A tyrosine sits on a strand in the middle of this site, with aliphatic side chains and several acidic ones around it. The target was a DUF1488 domain-containing protein from an unclassified Vibrio (possibly just one domain of it), and the binder was a nanobody, numbered sequentially along its chain. Every structure and every effect described here came from computation, and none was measured.

Target: MNQAILFADIQDWNDELNIVEFYAQNAGTLIECSISKQKLAAISGVREINSSNAVNIFLQYRFDIEEIAEDMIEDEQFNHLDQIQIR

Starting nanobody: EVQLVESGGGLVQPGGSLRLSCAASDYLSGLTLMGWYRQAPGKGREFVAAITSSGSTIYADSVKGRFTISRDNSKNTVYLQMNSLRAEDTAVYYCAATLFSRPSGSYWGQGTQVTVSS

Structure prediction before any mutation:
């Protein structure tokens, strides 16, 4: 049984929504994922998250963030747009 | 309302090339993940390739190294260059776009047929 969830090596800061966007593939589908600025701050302990540091901070905690996303995918915690949003 | 219109499909021999185009009726750059899915007869729709608003690209393993996705924001158009085509690439190819900044959901085209046959 193939249960692999594979994360792309792509992270984009979305300044309009204050999120870091990232992507997973599972079962022939691309899954759009995001983590909010507020949650990233909580995980990292960094008070000021903005366009200049958000992706770098994401990468420092990438393993933890991707594990959260993987758990949410497995628990089918998709929003109405079939996205995984870590808030 | 955004409409996506695919073009460029057709019949091609194994080893051949095709270039698909997807034109959006409205400006979508800066907000969208755009890409391609395909559906072969009797199978589910599967991811092929995507390009982010920043220009980063993502490919399914089955097409990596053979297909190239690109984007021309001045024309609101995304392209899929398909090289080294194989019979298993035969499918209806659908263009898709998702808007993170709007709650309006994803947009899909009507599809374009690609047939790879000797």
């Amino acid at each position: 049984m193939n249960q692999a969830i594979l994360f792309a090596d792509i992270q984009d800061w979305n300044d309009e929504l204050n999120i870091v966007e990232f992507y997973a593939q599972n079962a022939g589908t691309l899954i759009e994922c995001s983590i909010s600025k507020q949650k990233l701050a909580a995980i990292s302990g960094v008070r000021e998250i903005n366009s200049s540091n958000a992706v770098n901070i994401f990468l420092q905690y990438r393993f933890d963030i991707e594990e959260i996303a993987e758990d949410m995918i497995e628990d089918e915690q998709f929003n109405h747009l079939d996205q995984i949003q870590i808030r | 309302e955004v409409q996506l219109v695919e073009s460029g499909g057709g019949l091609v021999q194994p080893g051949g090339s095709l270039r698909l185009s997807c034109a959006a009726s409205d400006y979508l750059s800066g907000l969208t993940l755009m890409g391609w899915y395909r559906q072969a007869p009797g199978k589910g729709r599967e991811f092929v390739a995507a390009i982010t608003s920043s220009g980063s690209t993502i490919y399914a393993d089955s097409v990596k190294g053979r297909f190239t996705i690109s984007r021309d924001n001045s024309k609101n158009t995304v392209y899929l260059q398909m090289n080294s085509l194989r019979a298993e690439d035969t499918a209806v190819y659908y263009c898709a776009a998702t808007l993170f900044s709007r709650p309006s959901g994803s947009y899909w085209g009507q599809g374009t047929q690609v047939t790879v046959s000797s």

That tyrosine is the target's Y23. At the start, the nanobody's L33, T52 and I58 rested against it, while framework residues Y37 and F47 met the target's G28 to L30 stretch. From CDR3, F100 lay across the target's E21, E32 and Q83. All swaps were in the nanobody, each made on the best design so far.

Basically, L33F pushed predicted binding nowhere. In CDR1, the leucine had touched the target's Y23 and E32, and the phenylalanine touched L30 and E32 instead. The larger ring apparently traded one hydrophobic neighbor for another, so the starting design stayed.

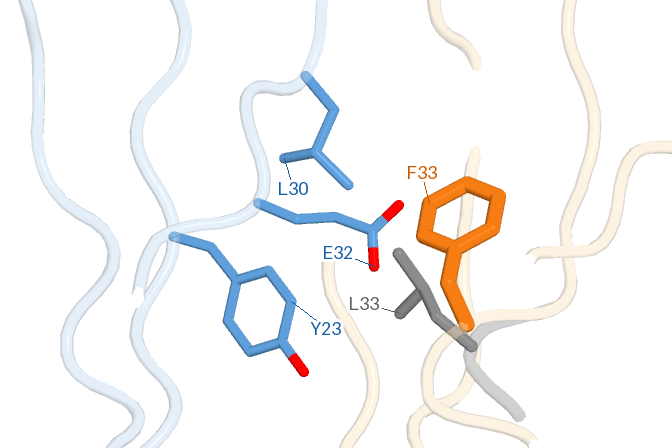
L33F near target Y23, L30 and E32, with the old side chain gray, the new one orange and target residues blue. Each close-up shows one of several predicted models, with close polar atoms joined by dashes; the text counts only contacts that most of the models share.

Compared with the starting design, the L99S mutant showed a gain in predicted affinity. This CDR3 leucine had no lasting contact, whereas the serine's backbone hydrogen-bonded to the target's Q83. Next door, the nanobody's F100 left Q83 and picked up the target's Y23 and C33. Shedding an idle, bulky side chain may have let the loop settle better. L99S was carried forward.

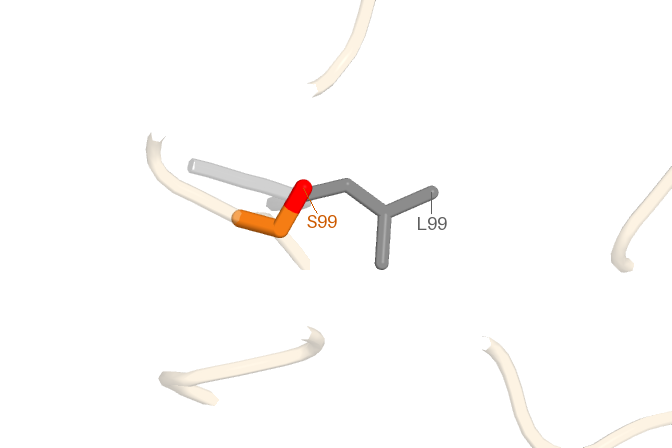
L99S, with no target residue close enough to be drawn.

When S54G+I58V was introduced into CDR2, modelled binding declined sharply. S54 had only grazed the target's D12, and glycine lost even that. Valine kept the target's A8, I10 and L30 but no longer reached Y23, and the backbone hydrogen bond from the nanobody's Y59 to target Q25 disappeared. A shorter side chain may have underfilled this hydrophobic patch, though the glycine could share the blame.

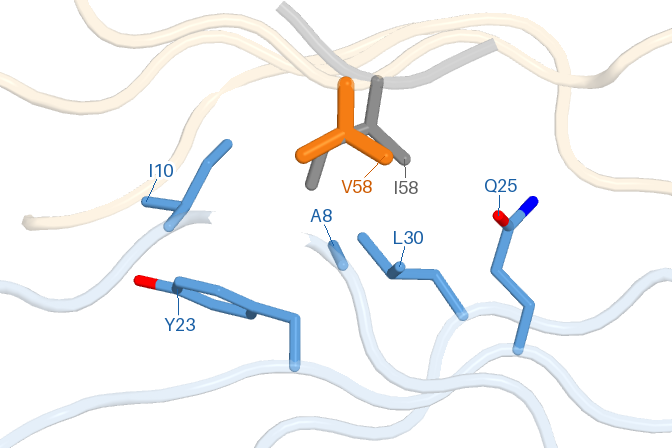
I58V with target A8, I10, Y23, Q25 and L30.

On this prediction, F100Q+S101N would have made binding no different. F100 had been spread over the target's I19, E21, Y23 and E32 to S34, while glutamine merely brushed E32 and Q83. Asparagine gave up the serine's contact with target L17. The nanobody's S54 regained a hydrogen bond to target D12, but the contacts don't really explain why losing so much packing cost so little. The pair was not kept.

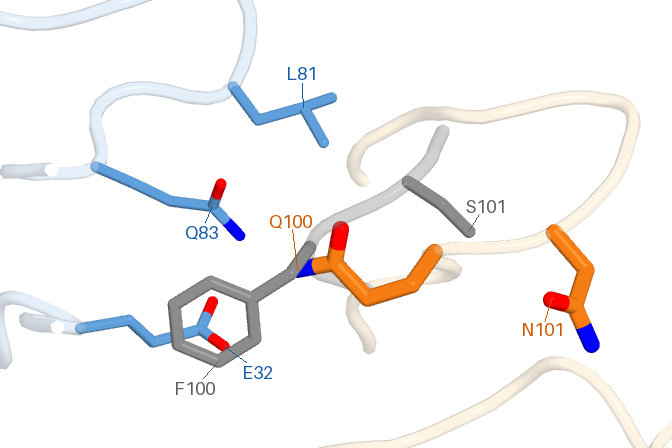
F100Q+S101N near target E32, L81 and Q83, with the old binder laid onto the new pose.

A quick pass on I58L+Y59W suggested it hurt binding. Leucine held the target's I10, Y23 and L30 but let go of A8. Tryptophan kept the hydrogen bond to target Q25, unsurprisingly for a bond made by the backbone. Isoleucine's branching may suit the patch better, although neither swap was tested alone.

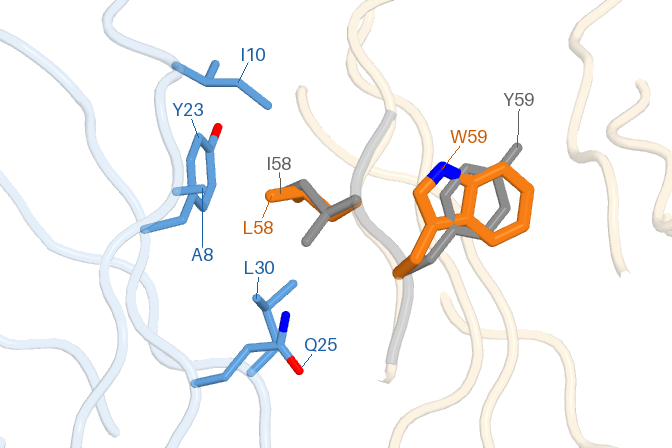
I58L+Y59W with target A8, I10, Y23, Q25 and L30.

S56G+P103T pushed predicted binding upward. In CDR2, glycine only skimmed the target's I10, where serine had sat against it. In CDR3, threonine stayed as loosely near target H80 and L81 as proline had been. The nanobody's S54 gained a hydrogen bond to target D12. Both swaps free up the backbone, which may have helped the loops adjust, but the contacts say little more. Both joined L99S.

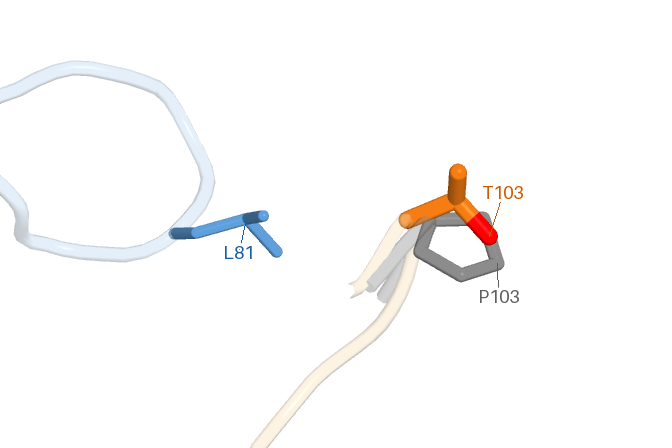
P103T beside target L81.

Against the best design so far, A50V+F100Y showed a large loss of computed affinity. Valine in CDR2 made firmer contact with the target's L30. Tyrosine left most of the phenylalanine's strand contacts for target L17, E21 and Q83, hydrogen-bonding to the last. Meanwhile the nanobody's Y37 lost its bond to the target's L30 backbone, and R102 in CDR3 lost a salt bridge to target E32 and a bond to the L81 backbone. The new contacts seem to have been poor payment for those polar anchors.

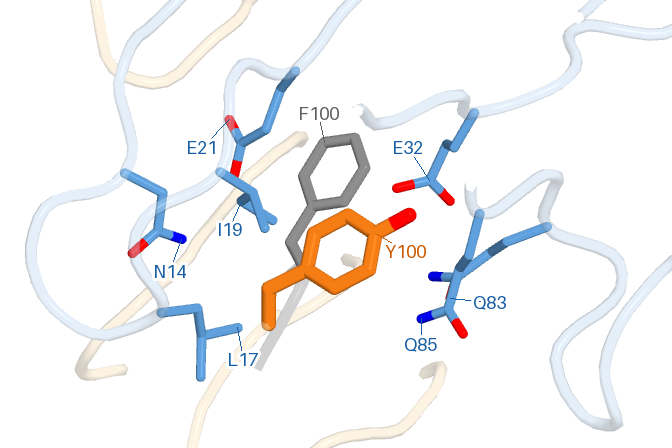
F100Y among target L17, I19, E21, E32 and Q83.

With L33F+A50L introduced, modelled binding held steady. Phenylalanine kept the target's Y23 and exchanged L30 for E32, while leucine reached Y23 and L30, which alanine had hardly approached. However, the nanobody's Y37, F47 and I58 each lost a contact with target T29 or L30. The added bulk seemed only to redistribute the packing, and it was not kept.

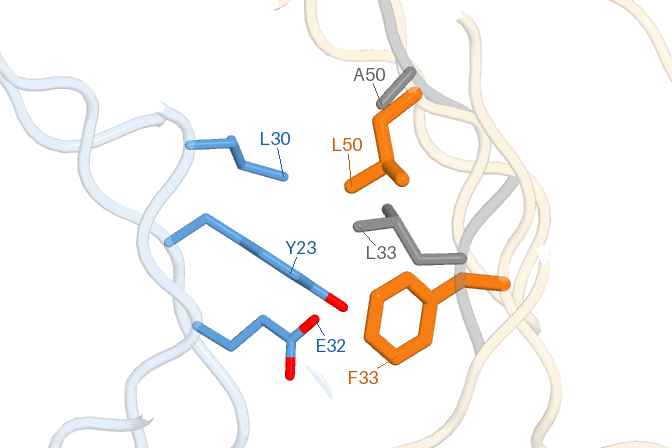
L33F+A50L with target Y23, L30 and E32.

By the prediction, T52A+S99T would have made binding much weaker. Alanine in CDR2 lost the threonine's contact with the target's Y23, and position 99 stayed marginal near target Q83. The nanobody's Y37 and R102 again lost their polar bonds. Either a gap beside Y23 or a branched residue in CDR3 could have unsettled the fit.

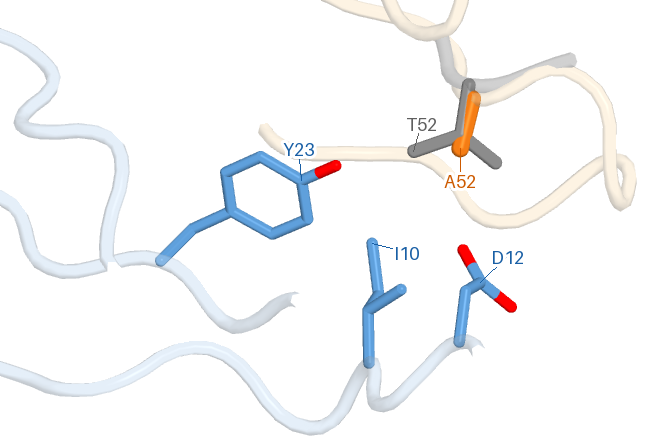
T52A with target I10, D12 and Y23.

At a quick look, S101R+R102G seemed to hurt predicted binding. The arginine at 101 formed a salt bridge with the target's E16, replacing serine's contact with L17. Glycine at 102 gave up target E32 and L81 entirely. The loop's charge was unchanged, so where the arginine sat probably mattered more than simply having one.

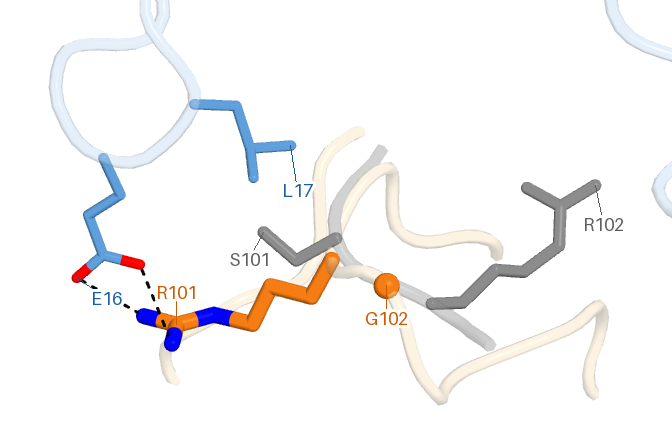
S101R+R102G near target E16 and L17, with the old binder laid onto the new pose.

S53R+S54K moved computed binding up. S53 in CDR2 had made no regular contact, but arginine formed a salt bridge with the target's E21 and a hydrogen bond to the W13 backbone. Lysine exchanged the serine's hydrogen bond to target D12 for packing against it, and also bonded to the W13 backbone. Long, positive side chains plausibly suit this acidic strand edge, since they can reach both carboxylates and backbone carbonyls. Both swaps were carried forward.

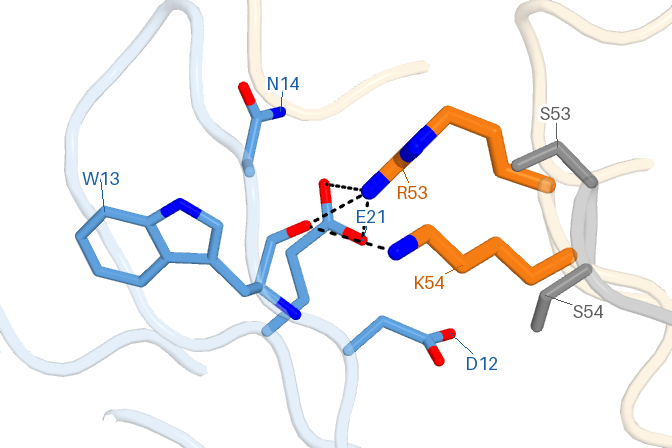
S53R+S54K with target D12, W13, N14 and E21.

Relative to that design, the T98I mutant showed a steep drop in predicted affinity. Isoleucine in CDR3 pressed against the target's E32, which threonine had only brushed, and the nanobody's R102 lost its hold on both E32 and L81. This swap came alone, so the cost belonged to it. Most likely, it crowded the carboxylate and displaced its charged partner.

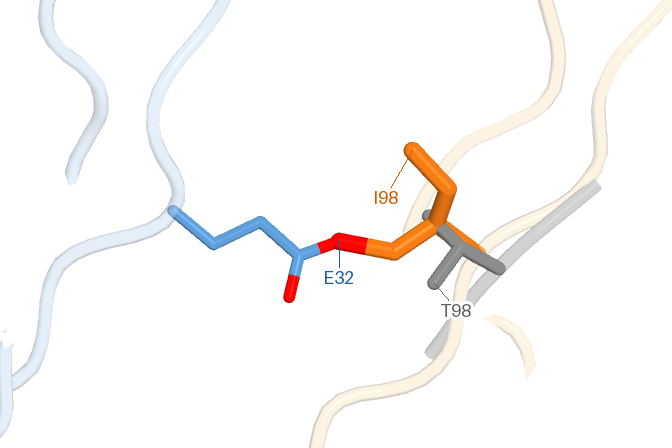
T98I beside target E32.

When I58L+T98N went in, modelled binding declined. Leucine again missed the target's A8. Asparagine hydrogen-bonded to target E32, but the nanobody's R102 lost E32 and L81 and ended up near the target's R87, a like charge. Even a polar residue at 98 may therefore compete with the arginine, though I58L clouds the comparison.

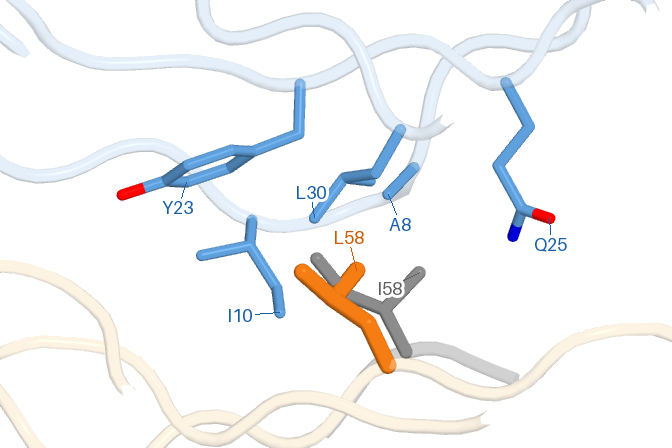
I58L with target A8, I10, Y23, Q25 and L30.

On this prediction, K54S+R102G would have weakened binding. Serine recovered its hydrogen bond to the target's D12 but lacked the lysine's bond to the W13 backbone. Glycine lost the salt bridge to target E32 and stayed only loosely near H80 and L81. The nanobody's T98 bonded to E32 instead, apparently not enough to make up for removing positive charges from an acidic interface.

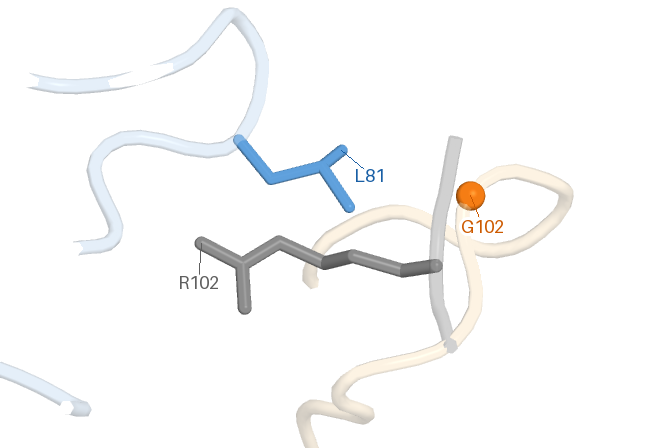
R102G near target L81, with the old binder laid onto the new pose.

A quick pass on G56Q+F100L pointed to weaker predicted binding. Glutamine restored a firm contact with the target's I10. Leucine, though, touched only target L17 in place of the phenylalanine's broad footprint, and the nanobody's R102 came off E32 and L81. Since glutamine at 100 had been tolerated in an earlier pair, the disturbed arginine may explain more than the missing ring.

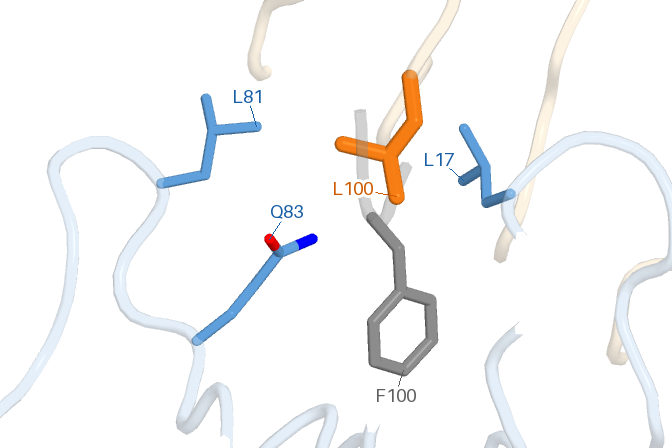
F100L near target L17, L81 and Q83, with the old binder laid onto the new pose.

Basically, Y59W+R102K pushed predicted binding downward. Tryptophan again preserved the backbone bond to the target's Q25. Lysine kept the positive charge but made no lasting contact. Arginine's longer, forked guanidinium group may be what allows it to span target E32 and the L81 backbone, although Y59W could also have contributed.

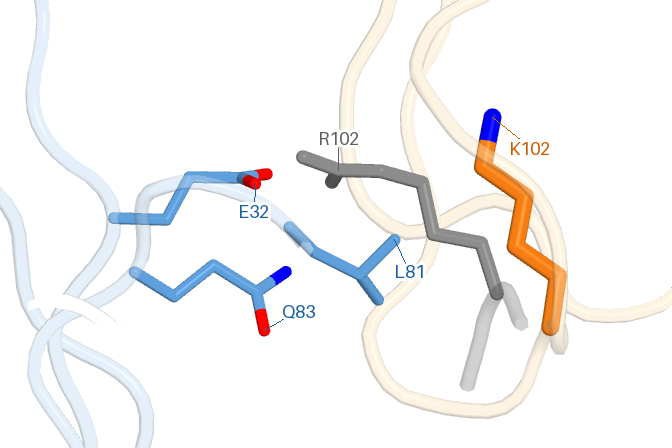
R102K with target E32, L81 and Q83.

Next to the best design so far, L28I+T52I showed a loss of computed affinity. Position 28 in CDR1 stayed off the target either way. Isoleucine at 52 kept the target's Y23 but lost I10, while the nanobody's L33 lost Y23 and R53 lost its bond to the target's W13 backbone. Together with the alanine result, this hints that threonine is about the size that fits here.

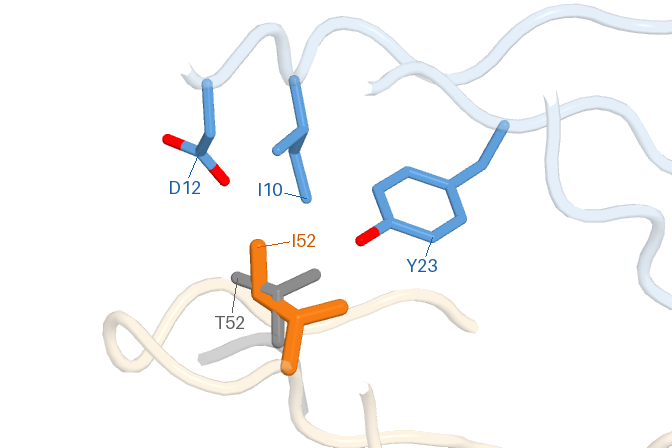
T52I with target I10, D12 and Y23.

The best design overall carried S53R+S54K+S56G+L99S+P103T. It was predicted to bind far better than the start, with a confidently modelled interface.

Final nanobody: EVQLVESGGGLVQPGGSLRLSCAASDYLSGLTLMGWYRQAPGKGREFVAAITRKGGTIYADSVKGRFTISRDNSKNTVYLQMNSLRAEDTAVYYCAATSFSRTSGSYWGQGTQVTVSS

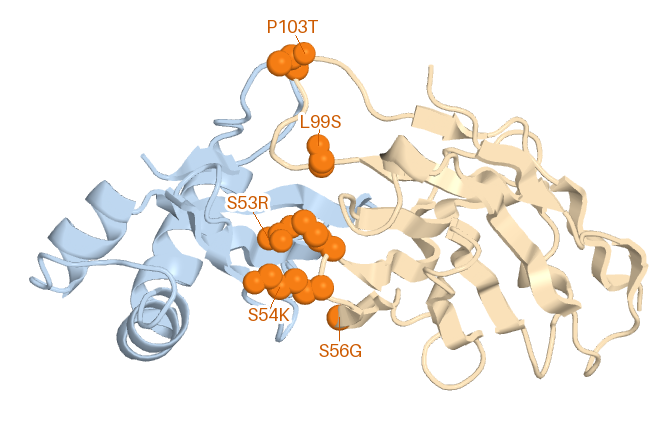
The final complex, with the target pale blue, the binder pale orange and the side chains that differ from the start as orange spheres.

For this target, the predictions favored a hydrophobic center with positive charges at its edges. The target's A8, I10, Y23 and L30 were covered by the nanobody's L33, T52 and I58, with isoleucine at 58 and threonine at 52 faring best. Framework Y37 and F47, plus the backbone at 59, held the target's Q25 to L30 stretch. F100 covered the neighboring strands, though its ring was not clearly essential.

At the edges, the predictions favored arginine at 53 and lysine at 54, as a pair facing the target's D12, W13 and E21, and arginine at 102 spanning target E32 and L81. They also favored serine at 99 and the pairing of G56 with T103. Extra bulk at 33 and 50 bought nothing. The things to avoid were a larger residue at 98, especially a hydrophobic one, and any change that removed R102 or pulled it off the target's E32.